Our target is an aldo/keto reductase from Actinomycetes, and our binder is an 80-residue minibinder. Nothing here has been made or assayed: structures and binding effects alike are predictions.

Here is the target: MDYTELPGLGRPVSRIGAGCWTIGGPAVNNGKPIGWEGVDEDAAYAGLVRSRDLGVTLFDTADVYGLGRSERLIGRLLAEMRRDELVISSKVGYFAGTARHPYLQRQIRHQLATTLDNLGTDYLDLYHLHSTDFGPQDAYLAPAIWTLRRLREEGLIRAVGIRAPHRFAAEWATDPDHPHAAEARRFLALYAAVRPDAITVRHNLMTPLYRPDETDVLALARRDGVGVLLKQTLGQGLLLGTYRNRTEQGFSSADHRSRKPVSSTLVSLVEHAVGRIGQRFGTARSDLARVAIQYALHTAPGAVALVGFRDATQITDNLARSGEPLTDQNLHFLHRVMSPVRENLTESGPLAGPAQKNRPTDHQ

And here is the starting binder: MRSERDREDYEWLLRLYERFPPRIRAFSRERFRRVAEERRDDPEFIRRIRELRRRVERGGRRESDDLRDLRRLLFHFLLR

Structure prediction before any mutation:
Amino acid sequence: MDYTELPGLGRPVSRIGAGCWTIGGPAVNNGKPIGWEGVDEDAAYAGLVRSRDLGVTLFDTADVYGLGRSERLIGRLLAEMRRDELVISSKVGYFAGTARHPYLQRQIRHQLATTLDNLGTDYLDLYHLHSTDFGPQDAYLAPAIWTLRRLREEGLIRAVGIRAPHRFAAEWATDPDHPHAAEARRFLALYAAVRPDAITVRHNLMTPLYRPDETDVLALARRDGVGVLLKQTLGQGLLLGTYRNRTEQGFSSADHRSRKPVSSTLVSLVEHAVGRIGQRFGTARSDLARVAIQYALHTAPGAVALVGFRDATQITDNLARSGEPLTDQNLHFLHRVMSPVRENLTESGPLAGPAQKNRPTDHQ
Amino acid sequence: MRSERDREDYEWLLRLYERFPPRIRAFSRERFRRVAEERRDDPEFIRRIRELRRRVERGGRRESDDLRDLRRLLFHFLLR
């Protein structure tokens, strides 16, 4: 396990973090499925224990993951440890409460109290503004920032995070004809207002290749000394070659995959690319997971790659040799075989695919 | 404090906190003492201590349940 100084936290963390969305189980928030089917809590807990034993020190969760089940599972792990041995990241802003808006000050404070109770601790290392919806005319943005600053002054949270868009270059914000100009301006405005210590960004084999003269999220964060957490490292299973088998068995109305989330064209392109990757690196699920994680770690130096799991076997397989570097030849191969996938996502318009579409409920 | 009973219940809370090993408390001694001191004369705080005391002293519960109820009491006033 490799370790890095995550900017904004002032301490070393493992370069692979536990992504705890997948252990939350089924959930519905504002009438929308946000969770995962087929989660056994004891198996998920064994996965958390195995992650720790493999040297994972950063655990990423949210109040909305299983409506508290993910946080409570981490709380079981923390009960066996000193609190300062782990870095815990959680989130606020999506949970459907009774308040007029999730970012109302009393609602944020209520959700933090619930999160701390679920975890069995009196502080978080990192707390994210999970949603980018701050109400009409951003009426709740300044109050949310003030609330988090107060919570930091009180010692209840140590650092603040926000989410980045799935594609971004700073140069797009000043080009009014660019199809992503408004989203780039929106992110830069939130980034400047919040002054986050860390950001989350989707980063995997399907991520666009930016031009050398473009300042992407990773370059922006490096420039400003902001920590980066990489999400969807395994593409929600799409990069493991198993996605179709799971969708053929169906999902309950409480699983976020129960909607028709991914085009058949994209799935076919990814399956073809994954097949070629398997021919070169090995066809086992563990080989494909290793390559996807190696790619994320290699192409985002100093970032933490969040890796999802459901049990101890999956986390063991996901982490096996995943810290080993890619050669330039292997990186070039991966970029070449993934090129049709990246082109399909770019030409389909902004944020194509399940987590990229105009879904207000990207809860990771 | 408004009564000897209130003082006894407040001191009982201080003793309850100290019964748990530091590694499992999940609420720092400094933060606990600050919340308790700020609220020592708050009638609602004292009433909730009495409710907690009744539950703990009746027995028949795991130590972890008592610790969870203690933390919930403290968070209620900390994040109020």
């Amino acid at each position: 396990m490799d370790y890095t100084e995550l900017p904004g936290l002032g301490r070393p963390v493992s370069r692979i973090g536990a992504g705890c969305w997948t252990i939350g189980g089924p959930a519905v928030n504002n009438g929308k499925p946000i969770g995962w089917e087929g989660v056994d809590e004891d198996a998920a807990y064994a996965g958390l224990v195995r992650s720790r034993d493999l040297g994972v020190t950063l655990f990423d969760t949210a109040d909305v993951y299983g409506l508290g089940r993910s946080e409570r599972l981490i709380g079981r792990l923390l009960a066996e440890m000193r609190r300062d041995e782990l870095v815990i990241s959680s989130k606020v802003g999506y949970f459907a409460g009774t308040a007029r808006h999730p970012y109302l000050q009393r609602q944020i404070r209520h959700q933090l109290a619930t999160t701390l109770d679920n975890l069995g601790t009196d502080y978080l290392d990192l707390y994210h503004l999970h949603s980018t919806d701050f109400g009409p005319q951003d009426a709740y943005l300044a109050p949310a920032i003030w609330t988090l600053r107060r919570l930091r002054e009180e010692g209840l949270i140590r650092a603040v995070g926000i989410r980045a868009p799935h594609r971004f270059a700073a140069e797009w914000a000043t080009d009014p004809d660019h199809p992503h100009a408004a989203e780039a301006r929106r992110f830069l405005a939130l980034y400047a207002a919040v002054r986050p210590d860390a950001i989350t960004v989707r980063h995997n084999l399907m991520t666009p290749l930016y031009r050398p003269d473009e300042t992407d999220v990773l370059a922006l964060a490096r420039r400003d000394g902001v920590g980066v957490l990489l999400k969807q490292t395994l593409g929600q299973g799409l990069l493991l070659g198993t996605y179709r088998n799971r969708t053929e068995q169906g999902f309950s109305s409480a699983d976020h995959r129960s909607r028709k989330p991914v085009s058949s064209t994209l799935v076919s392109l990814v399956e073809h690319a994954v097949g070629r990757i398997g021919q070169r690196f090995g066809t086992a699920r563990s080989d494909l997971a290793r390559v996807a994680i190696q790619y994320a770690l290699h192409t985002a130096p100093g970032a933490v790659a969040l890796v999802g799991f459901r049990d101890a076997t999956q986390i063991t397989d996901n982490l096996a040799r995943s810290g080993e570097p890619l050669t330039d030849q292997n990186l070039h191969f991966l970029h070449r075989v993934m090129s049709p996938v990246r082109e399909n996502l770019t030409e389909s318009g902004p944020l194509a695919g399940p987590a990229q579409k105009n879904r207000p409920t990207d809860h990771q | 404090m408004r009564s000897e009973r209130d003082r006894e219940d407040y001191e009982w809370l201080l003793r309850l906190y100290e019964r748990f090993p530091p590694r499992i408390r999940a609420f720092s001694r400094e933060r606990f003492r600050r919340v308790a001191e700020e609220r020592r004369d708050d009638p609602e705080f004292i009433r909730r201590i009495r409710e907690l005391r009744r539950r703990v002293e009746r027995g028949g519960r795991r130590e972890s349940d008592d610790l969870r109820d203690l933390r919930r009491l403290l968070f209620h006033f900390l994040l109020r």

The target's site has three main parts. One helix offers hydrophobic Leu112, Ala113 and Leu116, flanked by Arg109 and Asp117. A loop carries Gly120, Thr121 and Asp122. Nearby, helical Glu154 leads into a loop with Gly155 and Leu156.

The binder meets this surface with helix 2, the loop before it, and helix 4. We compare each mutant with the baseline, meaning the best design so far.

## Mutant 1: L78I

We begin in the binder's helix 4, where Leu78 touches the target's Leu156 and hydrogen-bonds through its backbone to Arg109. With isoleucine, predicted binding is about the same. Both contacts survive, though the binder's Arg31 loses touch with Leu156. Either side chain seems to serve, and we keep leucine.

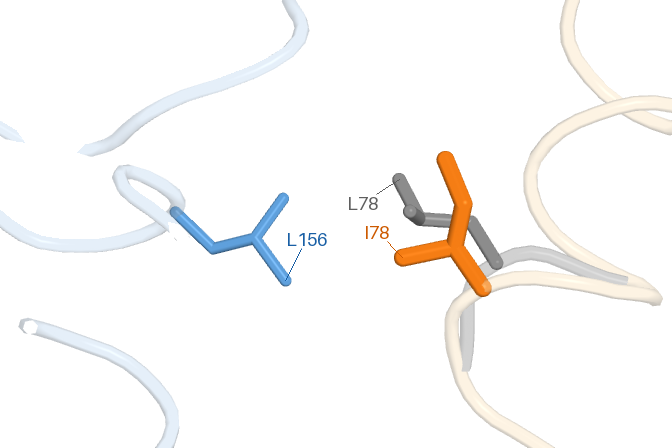
L78I beside Leu156, with the old side chain gray, the new one orange and target residues blue. Only one of the repeated predictions is pictured each time, with dashes for its possible hydrogen bonds; the text follows the consensus of the predictions, so the two can differ.

## Mutant 2: R31K

Arg31, in the binder's helix 2, forms a salt bridge with the target's Asp122, touches Leu156, and hydrogen-bonds to the backbone of Glu154 and Gly155. Lysine comes out far ahead in the prediction.

It keeps the salt bridge, the Leu156 contact and the Gly155 bond, and now rests against Gly155 too. The binder's Arg34 takes over the bond to Glu154, while its Phe75 loses contact with the target's Asp117. Perhaps the slimmer cation fits this corner better and makes room for Arg34. R31K joins the baseline.

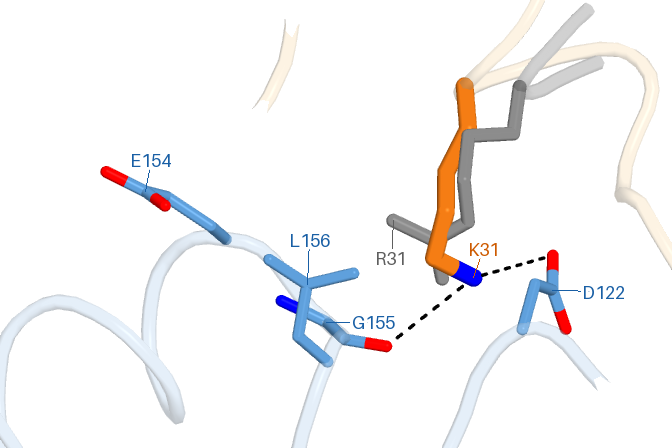
R31K with the target's Asp122, Glu154, Gly155 and Leu156.

## Mutant 3: S28V

Now to the binder's loop, where the backbone of Ser28 hydrogen-bonds to the target's Asp122. The valine mutant is expected to be a much weaker binder. It cannot be placed reliably on the target, so we can only suspect that a branched, nonpolar side chain disturbs the loop's fit.

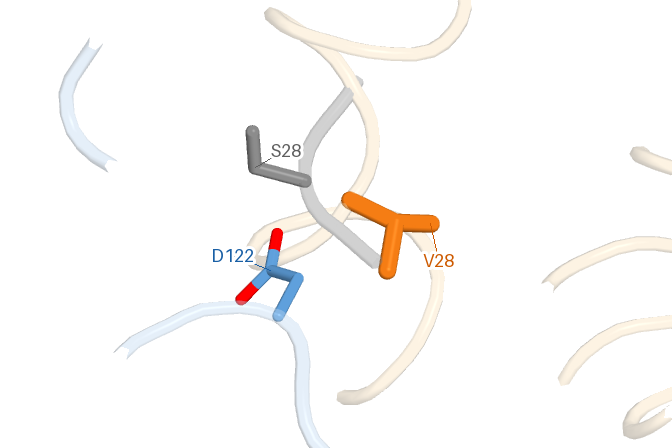
S28V overlaid on the baseline's pose, beside the target's Asp122.

## Mutant 4: F27Q

Next door, the binder's Phe27 lies against the target's Asp122. Glutamine here makes a far poorer predicted binder, with no dependable arrangement to inspect. The ring may support the loop in a way that a flexible, polar chain cannot.

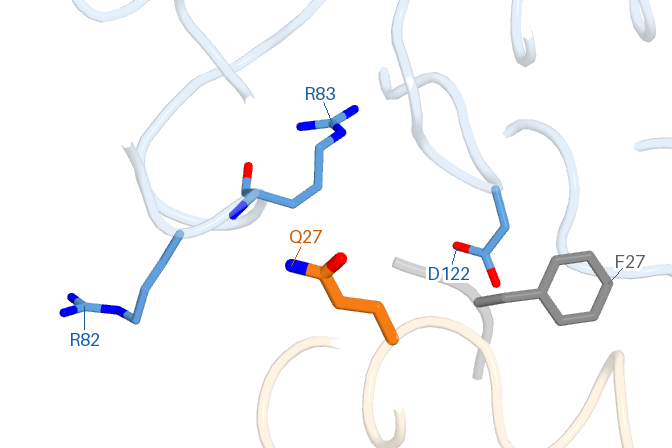
F27Q overlaid on the baseline's pose, with the target's Arg82, Arg83 and Asp122.

## Mutant 5: R34F

Back in helix 2, the binder's Arg34 hydrogen-bonds to the backbone of the target's Glu154. Substitute phenylalanine, and the mutant comes out behind in the prediction. The ring finds no lasting contact, plausibly because it has no hydrogen-bond donor to offer.

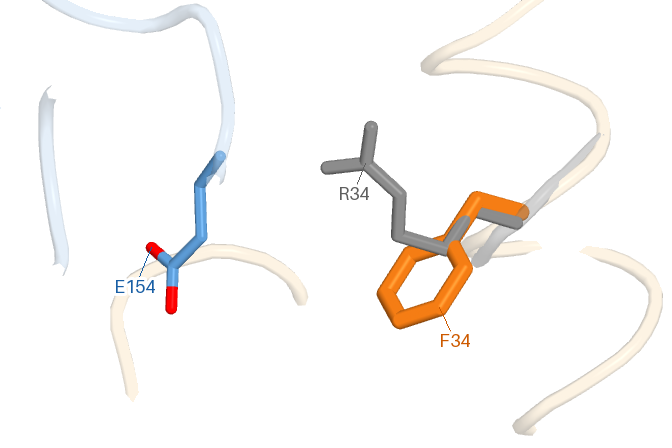
R34F near the target's Glu154.

## Mutant 6: S28L

What about leucine in place of Ser28, whose backbone bonds to the target's Asp122? We get a much poorer predicted binder, and its position on the target is uncertain. Leucine branches farther out than valine, so the shared problem may be bulk or the missing hydroxyl.

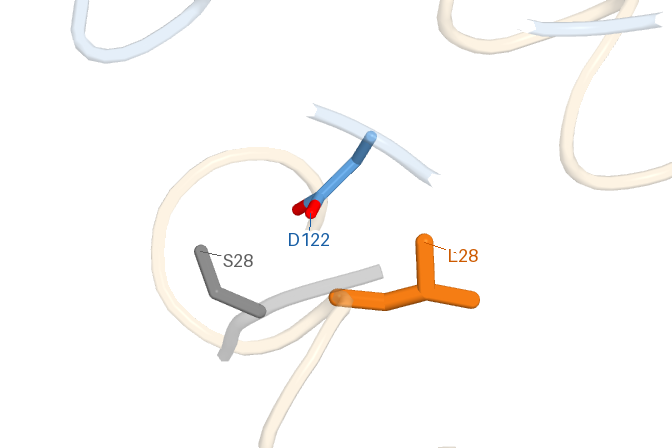
S28L overlaid on the baseline's pose, beside the target's Asp122.

## Mutant 7: K31N

The binder's Lys31 pairs with the target's Asp122 and contacts Gly155 and Leu156. Asparagine falls far behind in the prediction, and no trustworthy complex emerges. Being neutral, it cannot form the salt bridge, and it is probably too short to link the two target loops.

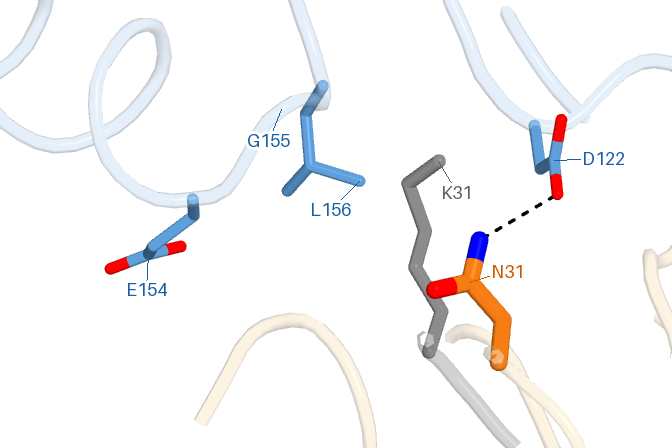
K31N with the target's Asp122, Glu154, Gly155 and Leu156.

## Mutant 8: R34N

Here asparagine replaces Arg34, the binder's link to the backbone of the target's Glu154. This mutant is expected to be a weaker binder. Like phenylalanine, asparagine makes no consistent contact. It can donate hydrogen bonds, which suggests that arginine's reach or charge also matters.

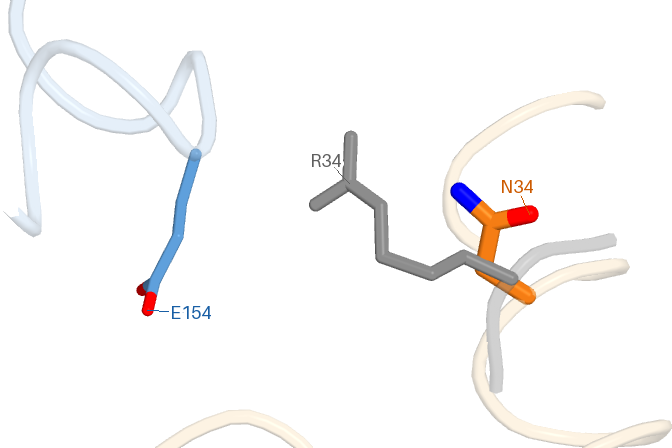
R34N near the target's Glu154.

## Mutant 9: F75L

In the binder's helix 4, Phe75 touches the target's Leu116 and Asp122. Leucine gives us a better predicted binder.

It retains Leu116 and trades Asp122 for Asp117, while the binder's Arg71 gains a contact with the target's Thr121. A smaller hydrophobic side chain may let the two helices settle together more comfortably. The baseline now carries R31K and F75L.

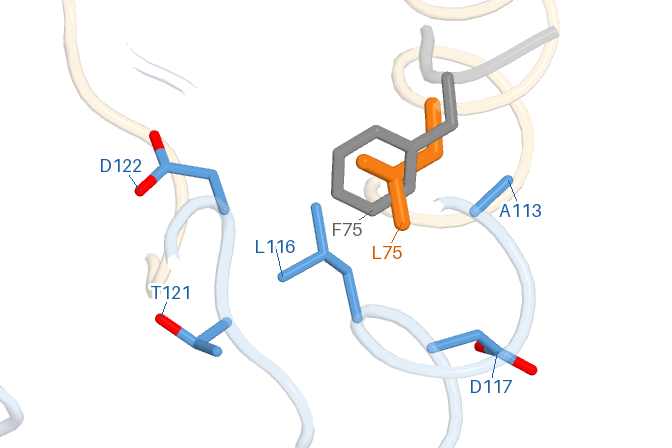
F75L with the target's Ala113, Leu116, Asp117, Thr121 and Asp122.

## Mutant 10: F27Q

On this new baseline, Phe27 still leans on the target's Asp122. With glutamine, the design comes out behind in the prediction.

This time we can inspect the contacts. Gln27 only grazes the target's Arg83 and Asp122, and the binder's Ala26 and Ser28 both lose their backbone hydrogen bonds to Asp122. Leu75 also parts from the target's Asp117. That supports the idea that the ring holds the loop in position.

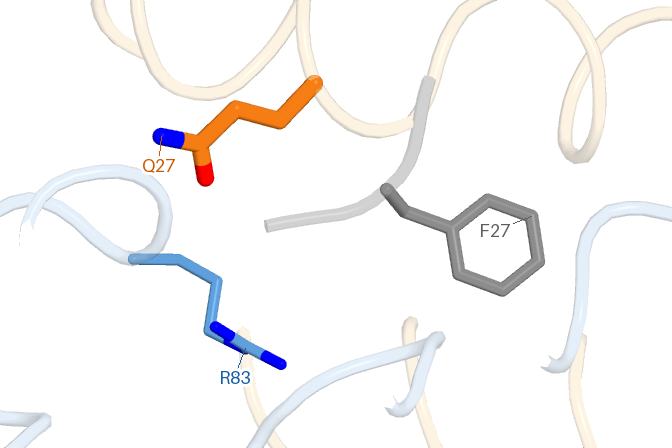
F27Q near the target's Arg83, with the baseline overlaid on the mutant's pose.

## Mutant 11: S28V

With Leu75 in place, valine again replaces Ser28, whose backbone still bonds to the target's Asp122. The result is a far poorer predicted binder.

Val28 merely brushes Asp122, and the binder's Ala26 loses its bond there too. Phe27 shifts from Asp122 to the target's Arg83, and Lys31 no longer nestles against the target's Gly155. The loop's fit appears to depend on a small, polar residue here.

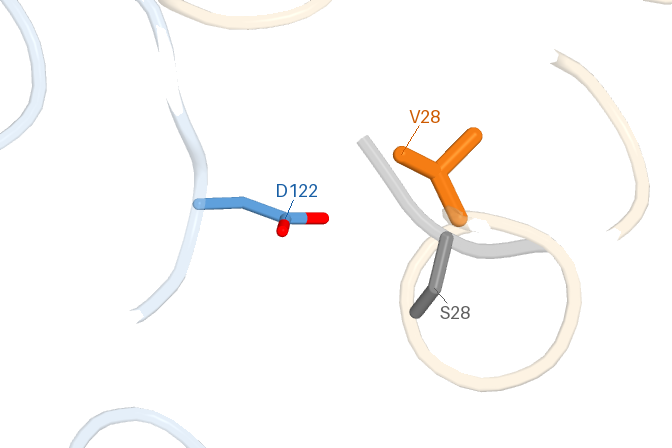
S28V beside the target's Asp122.

## Mutant 12: L79N

Near the binder's end, Leu79 of helix 4 sits among the target's Arg109, Leu112, Ala113 and Leu156, with a backbone hydrogen bond to Arg109. The asparagine mutant is expected to be a far weaker binder. Its placement is unresolved, but a polar amide would probably be ill suited to this largely hydrophobic patch.

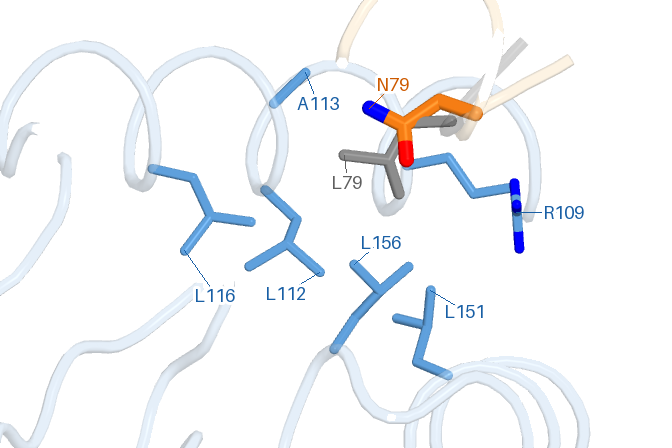
L79N overlaid on the baseline's pose, with the target's Arg109, Leu112, Ala113 and Leu156.

## Mutant 13: I49V

Ile49, in the binder's helix 3, has no regular contact with the target. Valine comes out about level in the prediction. It makes no regular contact either, so trimming a carbon here seems to matter little. We keep isoleucine.

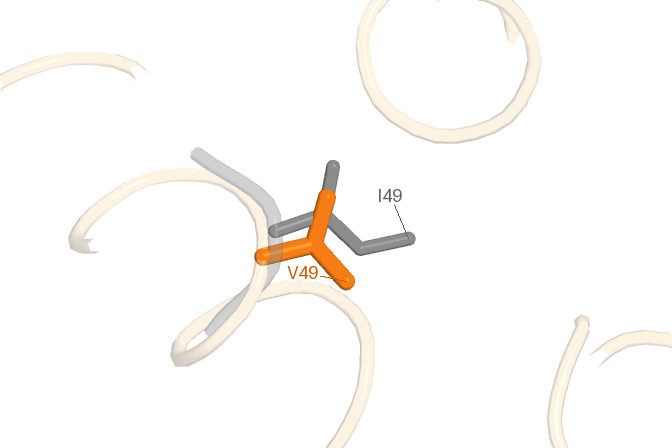
I49V, with no target residue near enough to draw.

## Mutant 14: L79D

Now aspartate replaces Leu79, which touches the target's Arg109 as well as the hydrophobic patch. In the prediction this lands far behind, without a reliable binding position. You might imagine a salt bridge to Arg109, but the cost of burying a charge among leucines likely outweighs it.

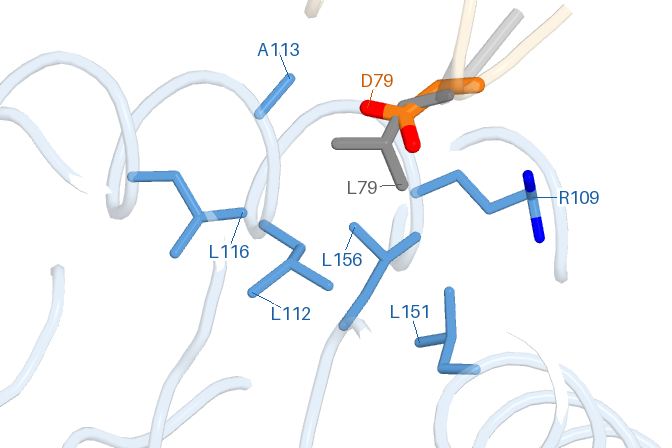
L79D overlaid on the baseline's pose, with the target's Arg109, Leu112, Ala113 and Leu156.

## Mutant 15: L79Y

Tyrosine puts an aromatic ring where Leu79 meets the target's Leu112, Ala113 and Leu156. It makes a much poorer predicted binder, whose contacts cannot be assigned with confidence. The ring may be too large, or its hydroxyl too polar, for this spot.

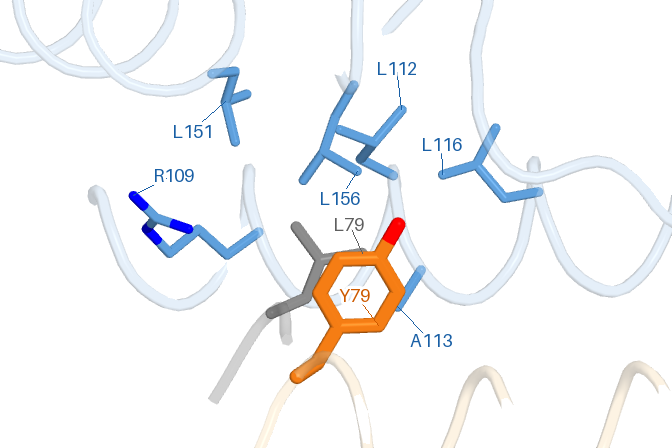
L79Y with the target's Arg109, Leu112, Ala113, Leu116, Leu151 and Leu156.

## Mutant 16: L75I

The binder's Leu75 contacts the target's Leu116 and Asp117. Isoleucine leaves predicted binding essentially unchanged. It keeps Leu116 and exchanges Asp117 for Ala113, while Arg71 loses the target's Thr121. These shifts may roughly cancel, and leucine stays.

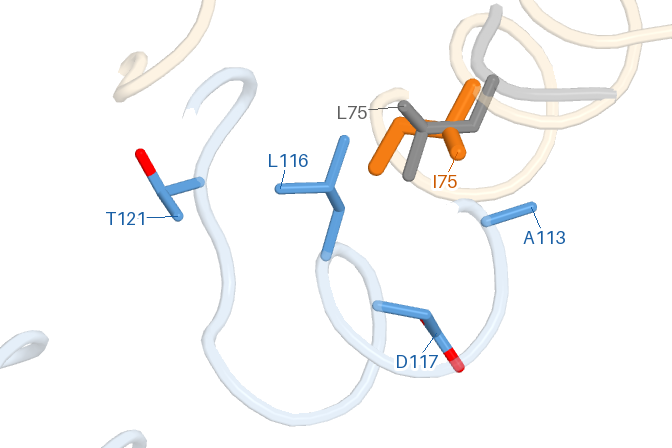
L75I with the target's Ala113, Leu116, Asp117 and Thr121.

## What this target wants

Our best design carries R31K and F75L, and is expected to be a far stronger binder than the starting one.

Here is its sequence: MRSERDREDYEWLLRLYERFPPRIRAFSREKFRRVAEERRDDPEFIRRIRELRRRVERGGRRESDDLRDLRRLLLHFLLR

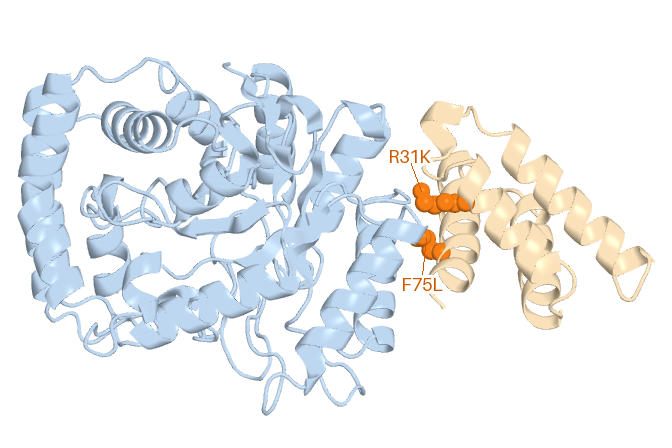
The final complex, target pale blue and binder pale orange, with the R31K and F75L side chains as orange spheres.

The predictions favor a binder that holds the target's Asp122 with both backbone and side chains. The binder's Ala26 and Ser28 supply backbone hydrogen bonds, apparently helped by an aromatic ring at 27 and a small, polar side chain at 28. Position 31 supplies the positive charge, with lysine well ahead of arginine, and a long donor, Arg34, reaches the backbone of the target's Glu154.

On the binder's helix 4, the predictions favor medium-sized aliphatic side chains: leucine or isoleucine at 75 and 78, and leucine at 79. Alongside them, Arg71 touches the target's loop and Arg72 pairs with its Asp117, though no substitution probes either.

The choices predicted to weaken binding are glutamine at 27, larger hydrophobic residues at 28, losing the long cation at 31 or 34, and a polar, charged or bulky replacement for Leu79.